# Designing a minibinder for ribonuclease P protein component 1

The target is ribonuclease P protein component 1 from an unclassified Candidatus Bathyarchaeota.

Target sequence: MTPVTAENINRHELIGLNARVSGGNNKSQKKIKGSIVAETRNTLTLSNGKKEKTVSKGEASFIFNLGGTLVEVKGKTLIGRPEDRVKKKSKRDW

Starting binder: SLYLLLKRIKKEVKKKFKKAKSEKELKKIAKEAAEKLRKEFRKRGIDKPVREKFEPGQNNYVLMFYAGDRYLMHFLRFKESGNVVGHINLYVD

In silico complex, binder last:
Amino acid sequence: MTPVTAENINRHELIGLNARVSGGNNKSQKKIKGSIVAETRNTLTLSNGKKEKTVSKGEASFIFNLGGTLVEVKGKTLIGRPEDRVKKKSKRDW
Amino acid sequence: SLYLLLKRIKKEVKKKFKKAKSEKELKKIAKEAAEKLRKEFRKRGIDKPVREKFEPGQNNYVLMFYAGDRYLMHFLRFKESGNVVGHINLYVD
């Protein structure tokens, strides 16, 4: 599936998507927004094109802006190497 | 080493990606870089196919390079600012 949706985002490539940190234990991270420019097993890196900020997946939630539709995702559900995560079955219906 | 090669190619692609004046030029840069990577893999005996994937998005252009099914490196060019970022995802099997 090429288009990213709320149903497939957990198994979709994230690089290039727009997102912001919407929740987590670290209140200083709530201002972080931009495009996803890097992903590891445990982190996402967001950038506005000038500065990069790396955020732990396990400690935050993210709001992705998918062409105007806002999708909130708990970062814990995104844990995993991007190549492995993209191959997983969708966590549909939940 | 492979990492030093990837760092050199990353620098070259960032520079070209930043200077490009059209989506057509960005696609050309992507194809040329992929072919350079294929040549260098052949020289080093690396038996992994290189794929490029270029996607224009809402706020940015994304260029992904893969070695087999693993991420190799990728670039974004931000449409508003023209700034370019690049990242290496070294494949270690």
């Amino acid at each position: 599936m090429t288009p990213v949706t709320a149903e497939n985002i957990n198994r979709h490539e994230l690089i290039g998507l727009n997102a912001r940190v919407s929740g987590g234990n670290n209140k200083s991270q709530k201002k972080i927004k931009g495009s996803i420019v890097a992903e590891t097993r445990n982190t996402l890196t967001l950038s506005n094109g000038k500065k990069e900020k790396t955020v732990s997946k396990g400690e935050a939630s993210f709001i992705f802006n998918l062409g105007g539709t806002l999708v909130e995702v708990k970062g814990k559900t995104l844990i995993g190497r991007p190549e492995d995560r993209v191959k997983k079955k969708s966590k549909r219906d939940w | 080493s492979l990492y030093l090669l990837l760092k050199r190619i990353k620098k070259e692609v960032k520079k070209k990606f930043k200077k490009a004046k059209s989506e057509k030029e960005l696609k050309k840069i992507a194809k040329e870089a992929a072919e350079k990577l294929r040549k260098e893999f052949r020289k080093r005996g690396i038996d992994k196919p290189v794929r490029e994937k270029f996607e224009p998005g809402q706020n940015n252009y994304v260029l992904m390079f893969y070695a087999g099914d693993r991420y190799l490196m990728h670039f974004l060019r931000f449409k508003e600012s023209g700034n370019v970022v690049g990242h290496i995802n070294l494949y270690v099997d």

The structures and binding effects described here may be plausible, but all are computed and none is measured.

## The binder's strands and the target's I15 and V37

The first variant changes L to M at position 76 and F to R at position 78, both on the binder's third strand. L76 rests against target V37, while F78 covers target S35, S47, N48 and G49. The variant is predicted to bind far worse than the starting design, which remains the parent sequence. No reliable complex emerges. A flexible, charged arginine may be a poor substitute for a flat ring, though either mutation could be responsible.

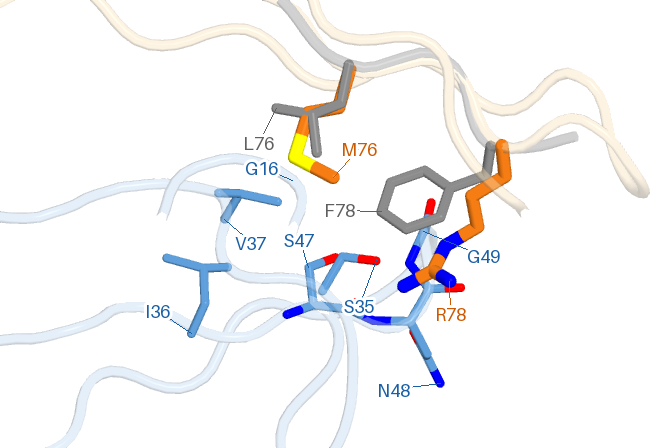
F to R at 78 and L to M at 76, overlaid on the earlier design's pose near target V37, S47 and G49, with old side chains gray, new ones orange and target residues blue. Each close-up shows one of several predicted models, with close polar atoms joined by dashes; a bond that most other predictions lack is treated as absent in the text.

Next come K to R at position 53, M to F at position 64 and L to K at position 90. K53, on the first strand, forms a salt bridge with target E13; M64, on the second, touches target I15; L90, in a loop, has no lasting contact. This variant scores above the parent sequence and replaces it. F64 lies against both E13 and I15, while R53 only grazes target M1 and E13, and K90 makes no consistent contact. The ring's broader coverage may outweigh the lost polar bonds, including binder Y66's to E13, but its contribution is not isolated.

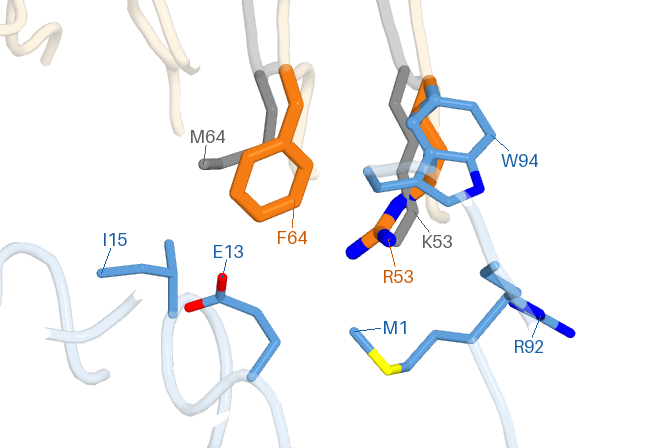
M to F at 64 and K to R at 53, near target M1, E13 and I15.

Three tyrosines then enter together: F to Y at position 54, F to Y at position 64 and D to Y at position 69. Of the old residues, only F64 steadily touches the target, at E13 and I15. Predicted binding is far worse, and the binder has no dependable placement. Burying a hydroxyl beside I15 could be costly, although the other mutations may also matter.

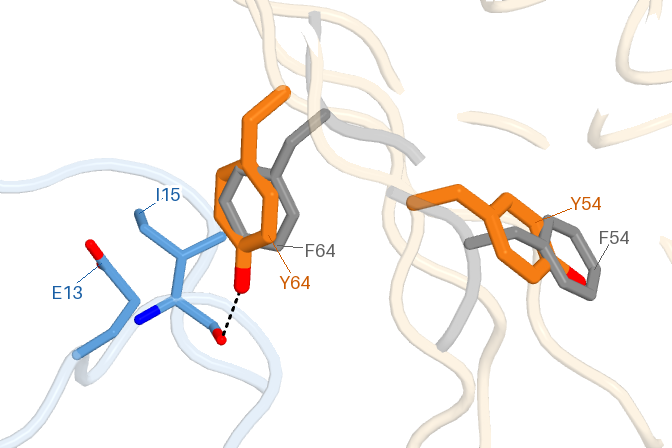
F to Y at 64 and at 54, with target E13 and I15.

The following variant pairs E to K at position 55 with H to N at position 74. E55 brushes target M1, while H74 touches target I15 and hydrogen-bonds to the backbone of target V37. The pair is predicted to bind better and is carried forward. N74 preserves both interactions with a smaller side chain, and K55 has no stable partner. Binder R53 gains contact with M1, and binder Y71 a hydrogen bond to target E13. Removing a negative charge near E13 might help, as might the compact amide.

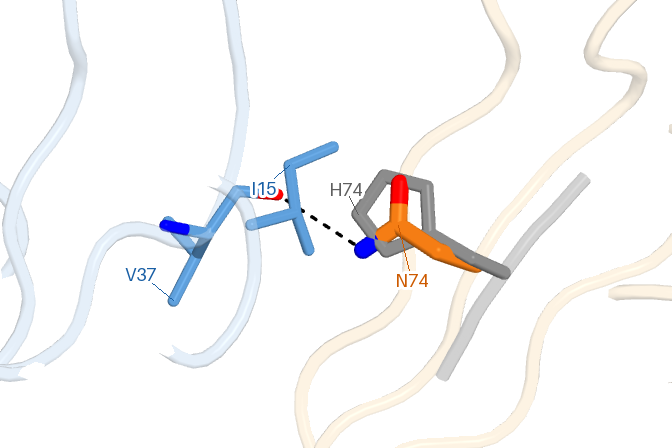
H to N at 74, beside target I15 and V37.

## Around the target's G16, S35 and G49

Here the mutations are V to Y at position 62 and F to H at position 78. V62 lightly touches target I15 and G16, and F78 spans the target's S35 and S47–G49 patch. The result scores far below the parent sequence, without a trustworthy binding arrangement. Tyrosine may crowd the interface, or histidine may be too small and polar to replace phenylalanine.

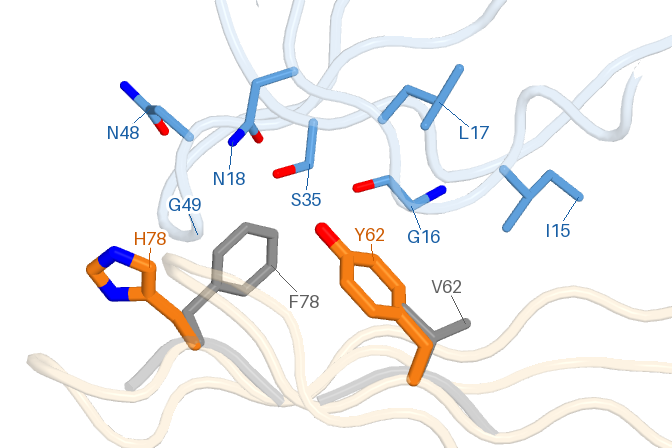
F to H at 78 and V to Y at 62, overlaid on the earlier pose near target I15, G16, S35 and G49.

Another variant combines K to A at position 16, F to A at position 64 and F to D at position 78. K16, on the binder's first helix, has no regular target contact, whereas the phenylalanines cover the target's I15 and S35 patches. It is predicted to bind far worse. The complex is too uncertain to interpret, but removing two broad nonpolar surfaces is a likely cause.

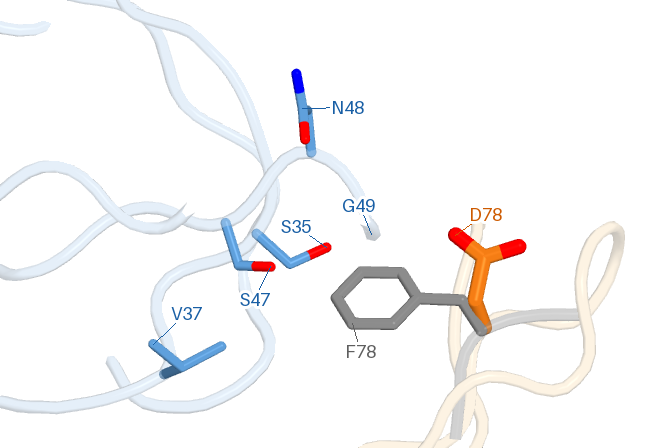
F to D at 78, with target S35, S47, N48 and G49.

The next set is N to H at position 60, F to L at position 78 and V to M at position 85. N60 hydrogen-bonds to target S35 and the backbone of target G16, F78 lies over S35 and its neighbors, and V85, on the fourth strand, meets target V37. Together they score far below the parent sequence, and no convincing complex forms. Leucine preserves nonpolar character at 78, so shape may matter there, though the other mutations could equally spoil the fit.

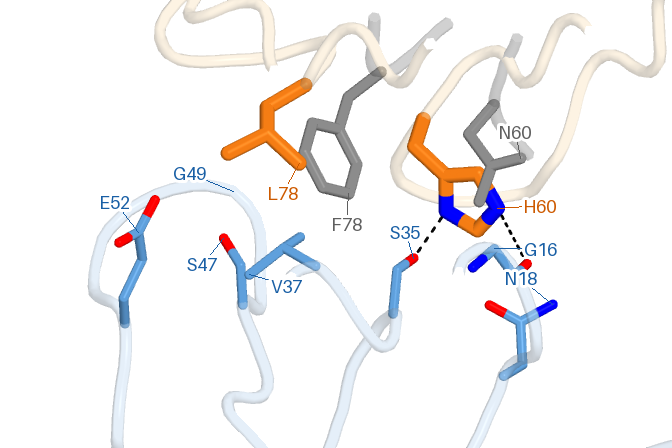
F to L at 78 and N to H at 60, near target G16, S35 and G49.

A single mutation follows, F to V at position 75, a third-strand residue with no sustained target contact. This variant is predicted to bind better and becomes the parent sequence. V75 makes no contact either, but binder Y71 shifts toward target I15 and away from target E13 and P82. Neighboring side chains on a strand point in opposite directions, so V75 may adjust the sheet from behind. The contacts alone do not explain the gain.

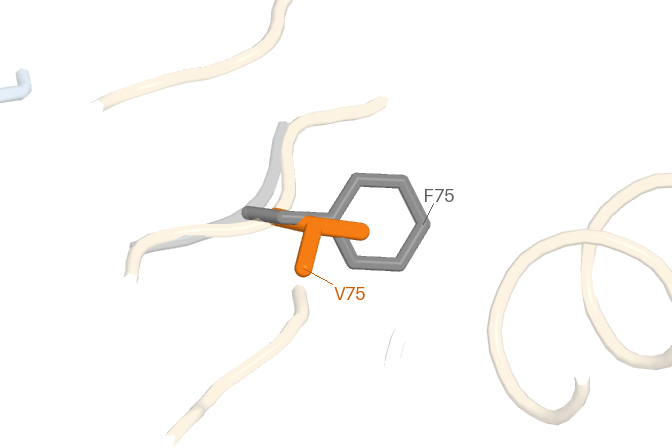
F to V at 75, with no target residue close enough to draw.

## The aromatic and hydrogen-bonding sites beside I15

Now F to H at position 64 is tried alone, replacing the ring that lies against target E13 and I15. The variant scores far below the parent sequence. H64 still touches both residues, although binder K90 loses a contact that it makes with target T40 in the parent sequence. Touching the same partners is evidently not enough: I15 probably favors a nonpolar neighbor, and histidine's nitrogens are costly to remove from water.

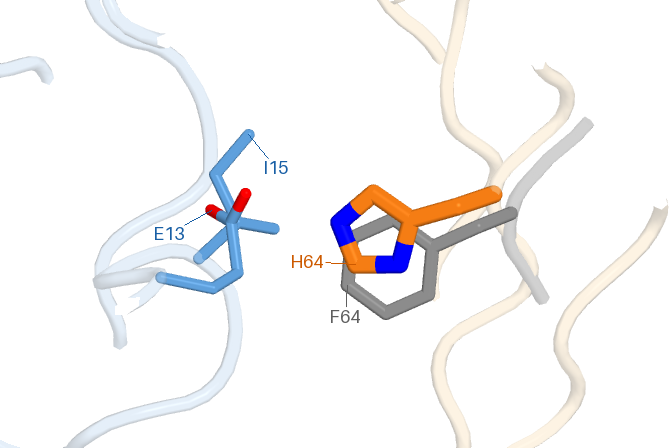
F to H at 64, beside target E13 and I15.

With N to V at position 60, the residue replaced is the amide bonded to target S35 and the G16 backbone. Binding is predicted to be far worse. V60 touches G16, but its side chain cannot form either hydrogen bond. New contacts elsewhere, including a bond from binder Q58 to target N18, do not compensate. The site appears to need a well-placed polar group.

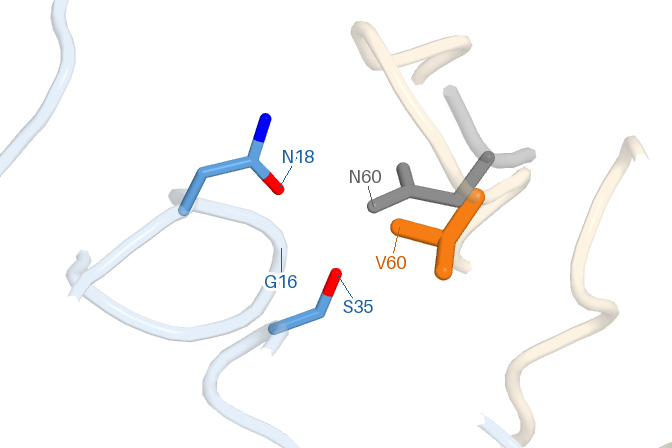
N to V at 60, near target G16, N18 and S35.

On the binder's second helix, K to E at position 39 reverses the charge of a residue without a steady target partner. The variant scores about level with the parent sequence and is not kept. E39 also stays clear, and a new salt bridge between binder D69 and target K87 brings no evident benefit.

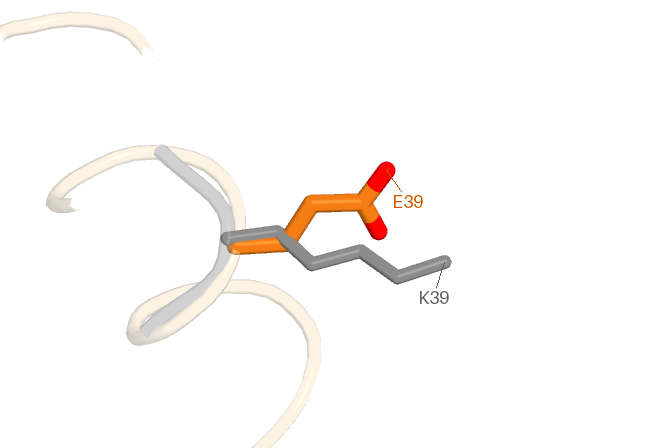
K to E at 39, with no target residue near enough to show.

Three strands change with F to Y at position 64, L to A at position 76 and V to N at position 85. F64 contacts target E13 and I15, L76 now only skims target G16 and S35–V37, and V85 sits against V37. The combination is predicted to bind far worse and has no credible docked position. Each mutation shrinks a nonpolar side chain or adds polarity, which plausibly weakens the cover over I15 and V37.

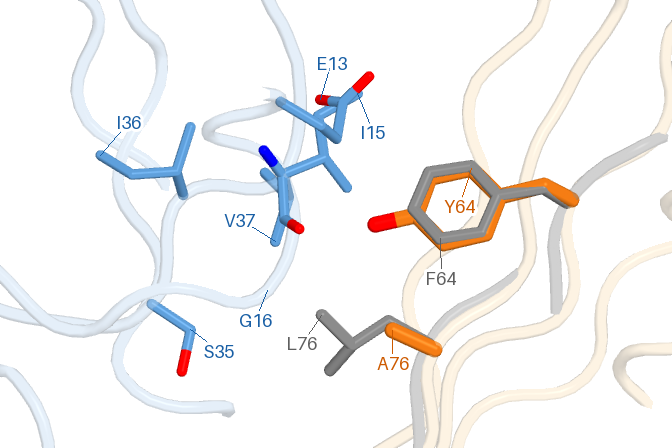
F to Y at 64 and L to A at 76, overlaid on the earlier pose near target I15 and V37.

The mutation N to T at position 74 concerns the residue that touches target I15 and bonds to the target's V37 backbone. It scores below the parent sequence. T74 keeps the I15 contact but loses the hydrogen bond, and binder Y71, K90 and Y91 each lose a contact too. Histidine and asparagine both reach that backbone, suggesting that threonine's hydroxyl sits too close to its own main chain.

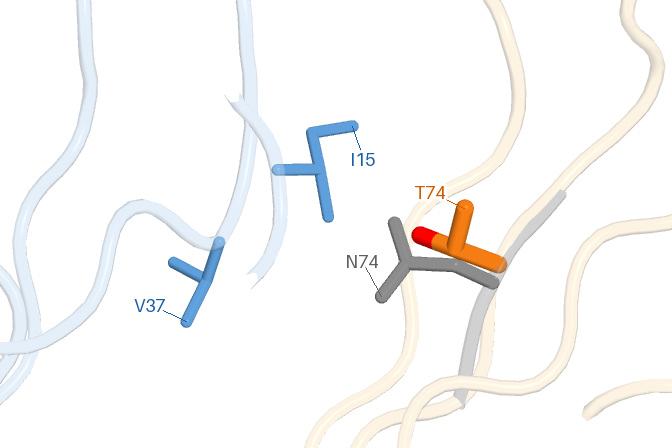
N to T at 74, beside target I15 and V37.

Next, N to T at position 60 accompanies V to Q at position 62. N60 bonds to target G16 and S35, while V62 grazes target I15 and G16. This pair is predicted to bind worse. Q62 takes over the bond to the G16 backbone, but T60 only brushes S35, and binder V85 loses touch with target V37. Glutamine may partly make up for the missing asparagine without reproducing its two-point hold.

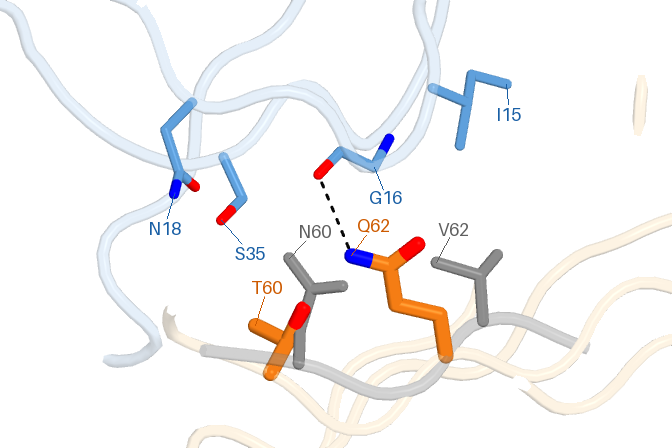
N to T at 60 and V to Q at 62, near target I15, G16 and S35.

In the binder's first helix, V to T at position 13 alters a residue with no persistent target contact. Predicted binding is essentially unchanged, and the parent sequence stays. T13 is similar in shape to valine and likewise finds no target partner.

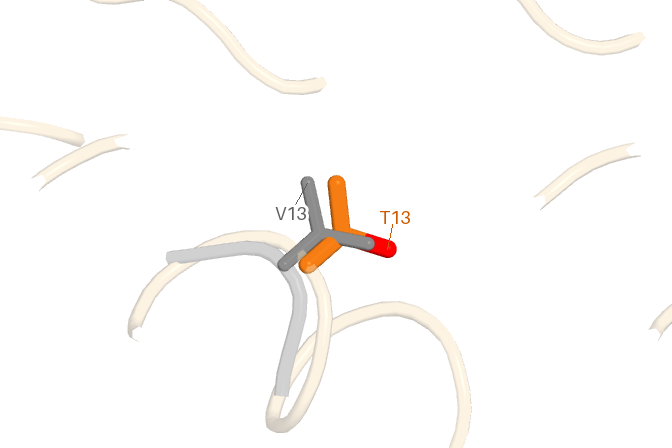
V to T at 13, with no target residue within drawing range.

## The binder's sheet and the loop facing T40 and P82

This variant carries L to F at position 76, F to M at position 78 and Y to L at position 91. L76 skims the target around V37, and F78 covers the target's S35 and S47–G49 patch. Y91, in a loop, nestles against target T40, R81 and P82 and hydrogen-bonds to the backbone of target R41. The variant scores far below the parent sequence, with no well-defined complex. A ring at 76 apparently cannot make up for the rings removed at 78 and 91, and may itself cause crowding.

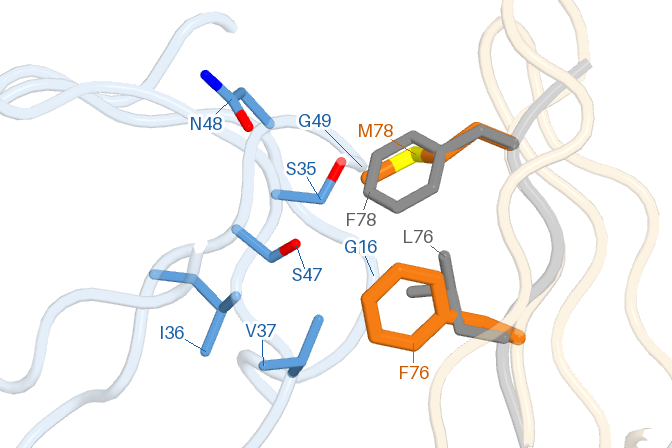
F to M at 78 and L to F at 76, overlaid on the earlier pose near target S35, V37 and G49.

Then F to S at position 64 joins Y to W at position 91. F64 covers target E13 and I15, and Y91 occupies the target's T40–P82 site. The prediction is for far worse binding. S64 has no lasting contact, and W91 merely grazes target E83. Serine is probably too small and polar, while tryptophan is bulkier than tyrosine and lacks its hydroxyl. Their effects cannot be separated.

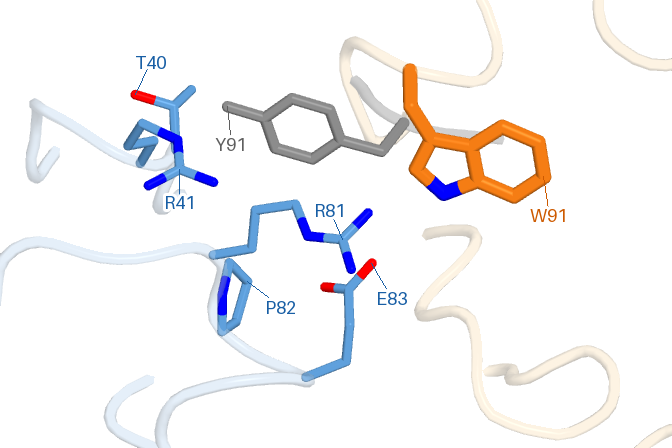
Y to W at 91, near target T40, R41, R81 and P82.

Another combination is K to R at position 55, F to E at position 64 and Y to V at position 91. In the parent sequence, K55 hydrogen-bonds to the backbone of target I15, F64 lies on its side chain, and Y91 contacts target T40, R41, R81 and P82. The variant scores below the parent sequence. E64 puts a negative charge near target E13, and V91 loses the tyrosine's contacts. R55 retains the backbone bond, and both it and binder R53 form salt bridges with E13. These may explain why the drop is smaller than with histidine alone at 64.

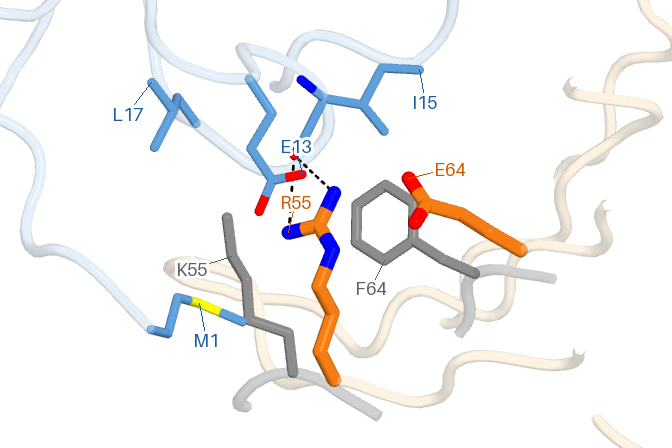
K to R at 55 and F to E at 64, near target E13 and I15.

## What the target favors

The best design is the variant that introduces valine at 75. It carries K to R at position 53, E to K at position 55, M to F at position 64, H to N at position 74, F to V at position 75 and L to K at position 90. It is predicted to bind far better than the starting design, with a confidently modelled interface.

Final binder: SLYLLLKRIKKEVKKKFKKAKSEKELKKIAKEAAEKLRKEFRKRGIDKPVRERFKPGQNNYVLFFYAGDRYLMNVLRFKESGNVVGHINKYVD

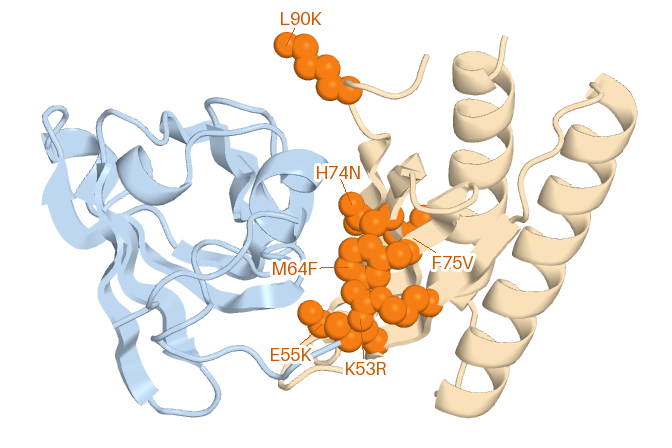
The whole final complex, with the target pale blue, the binder pale orange and side chains that differ from the start as orange spheres.

The predictions favor a binder sheet that covers the target's I15 and V37 with nonpolar surface while hydrogen-bonding to nearby backbone. The clearest evidence comes from single mutations. Binder position 64 prefers phenylalanine to the more polar histidine. Position 60 favors asparagine, which bonds to target G16 and S35, and position 74 needs enough reach to bond to the V37 backbone, as asparagine does. Behind the interface, valine suits position 75 better than phenylalanine.

The predictions also favor keeping binder F78 over target S35 and S47–G49, V85 against V37, and Y91 among T40, R81 and P82, although these positions only change alongside others. Binder K55, N59, Y71, N83 and H87 add hydrogen bonds to target I15, N18, E83, G49 and E52, respectively, and K90 rests on T40.

Avoid small, polar or acidic residues at 64, replacing the rings at 78 and 91, and side chains at 60 or 74 that cannot complete their hydrogen bonds. The helix mutations tried alone, at 13 and 39, make little predicted difference, and added salt bridges do not by themselves secure better predicted binding.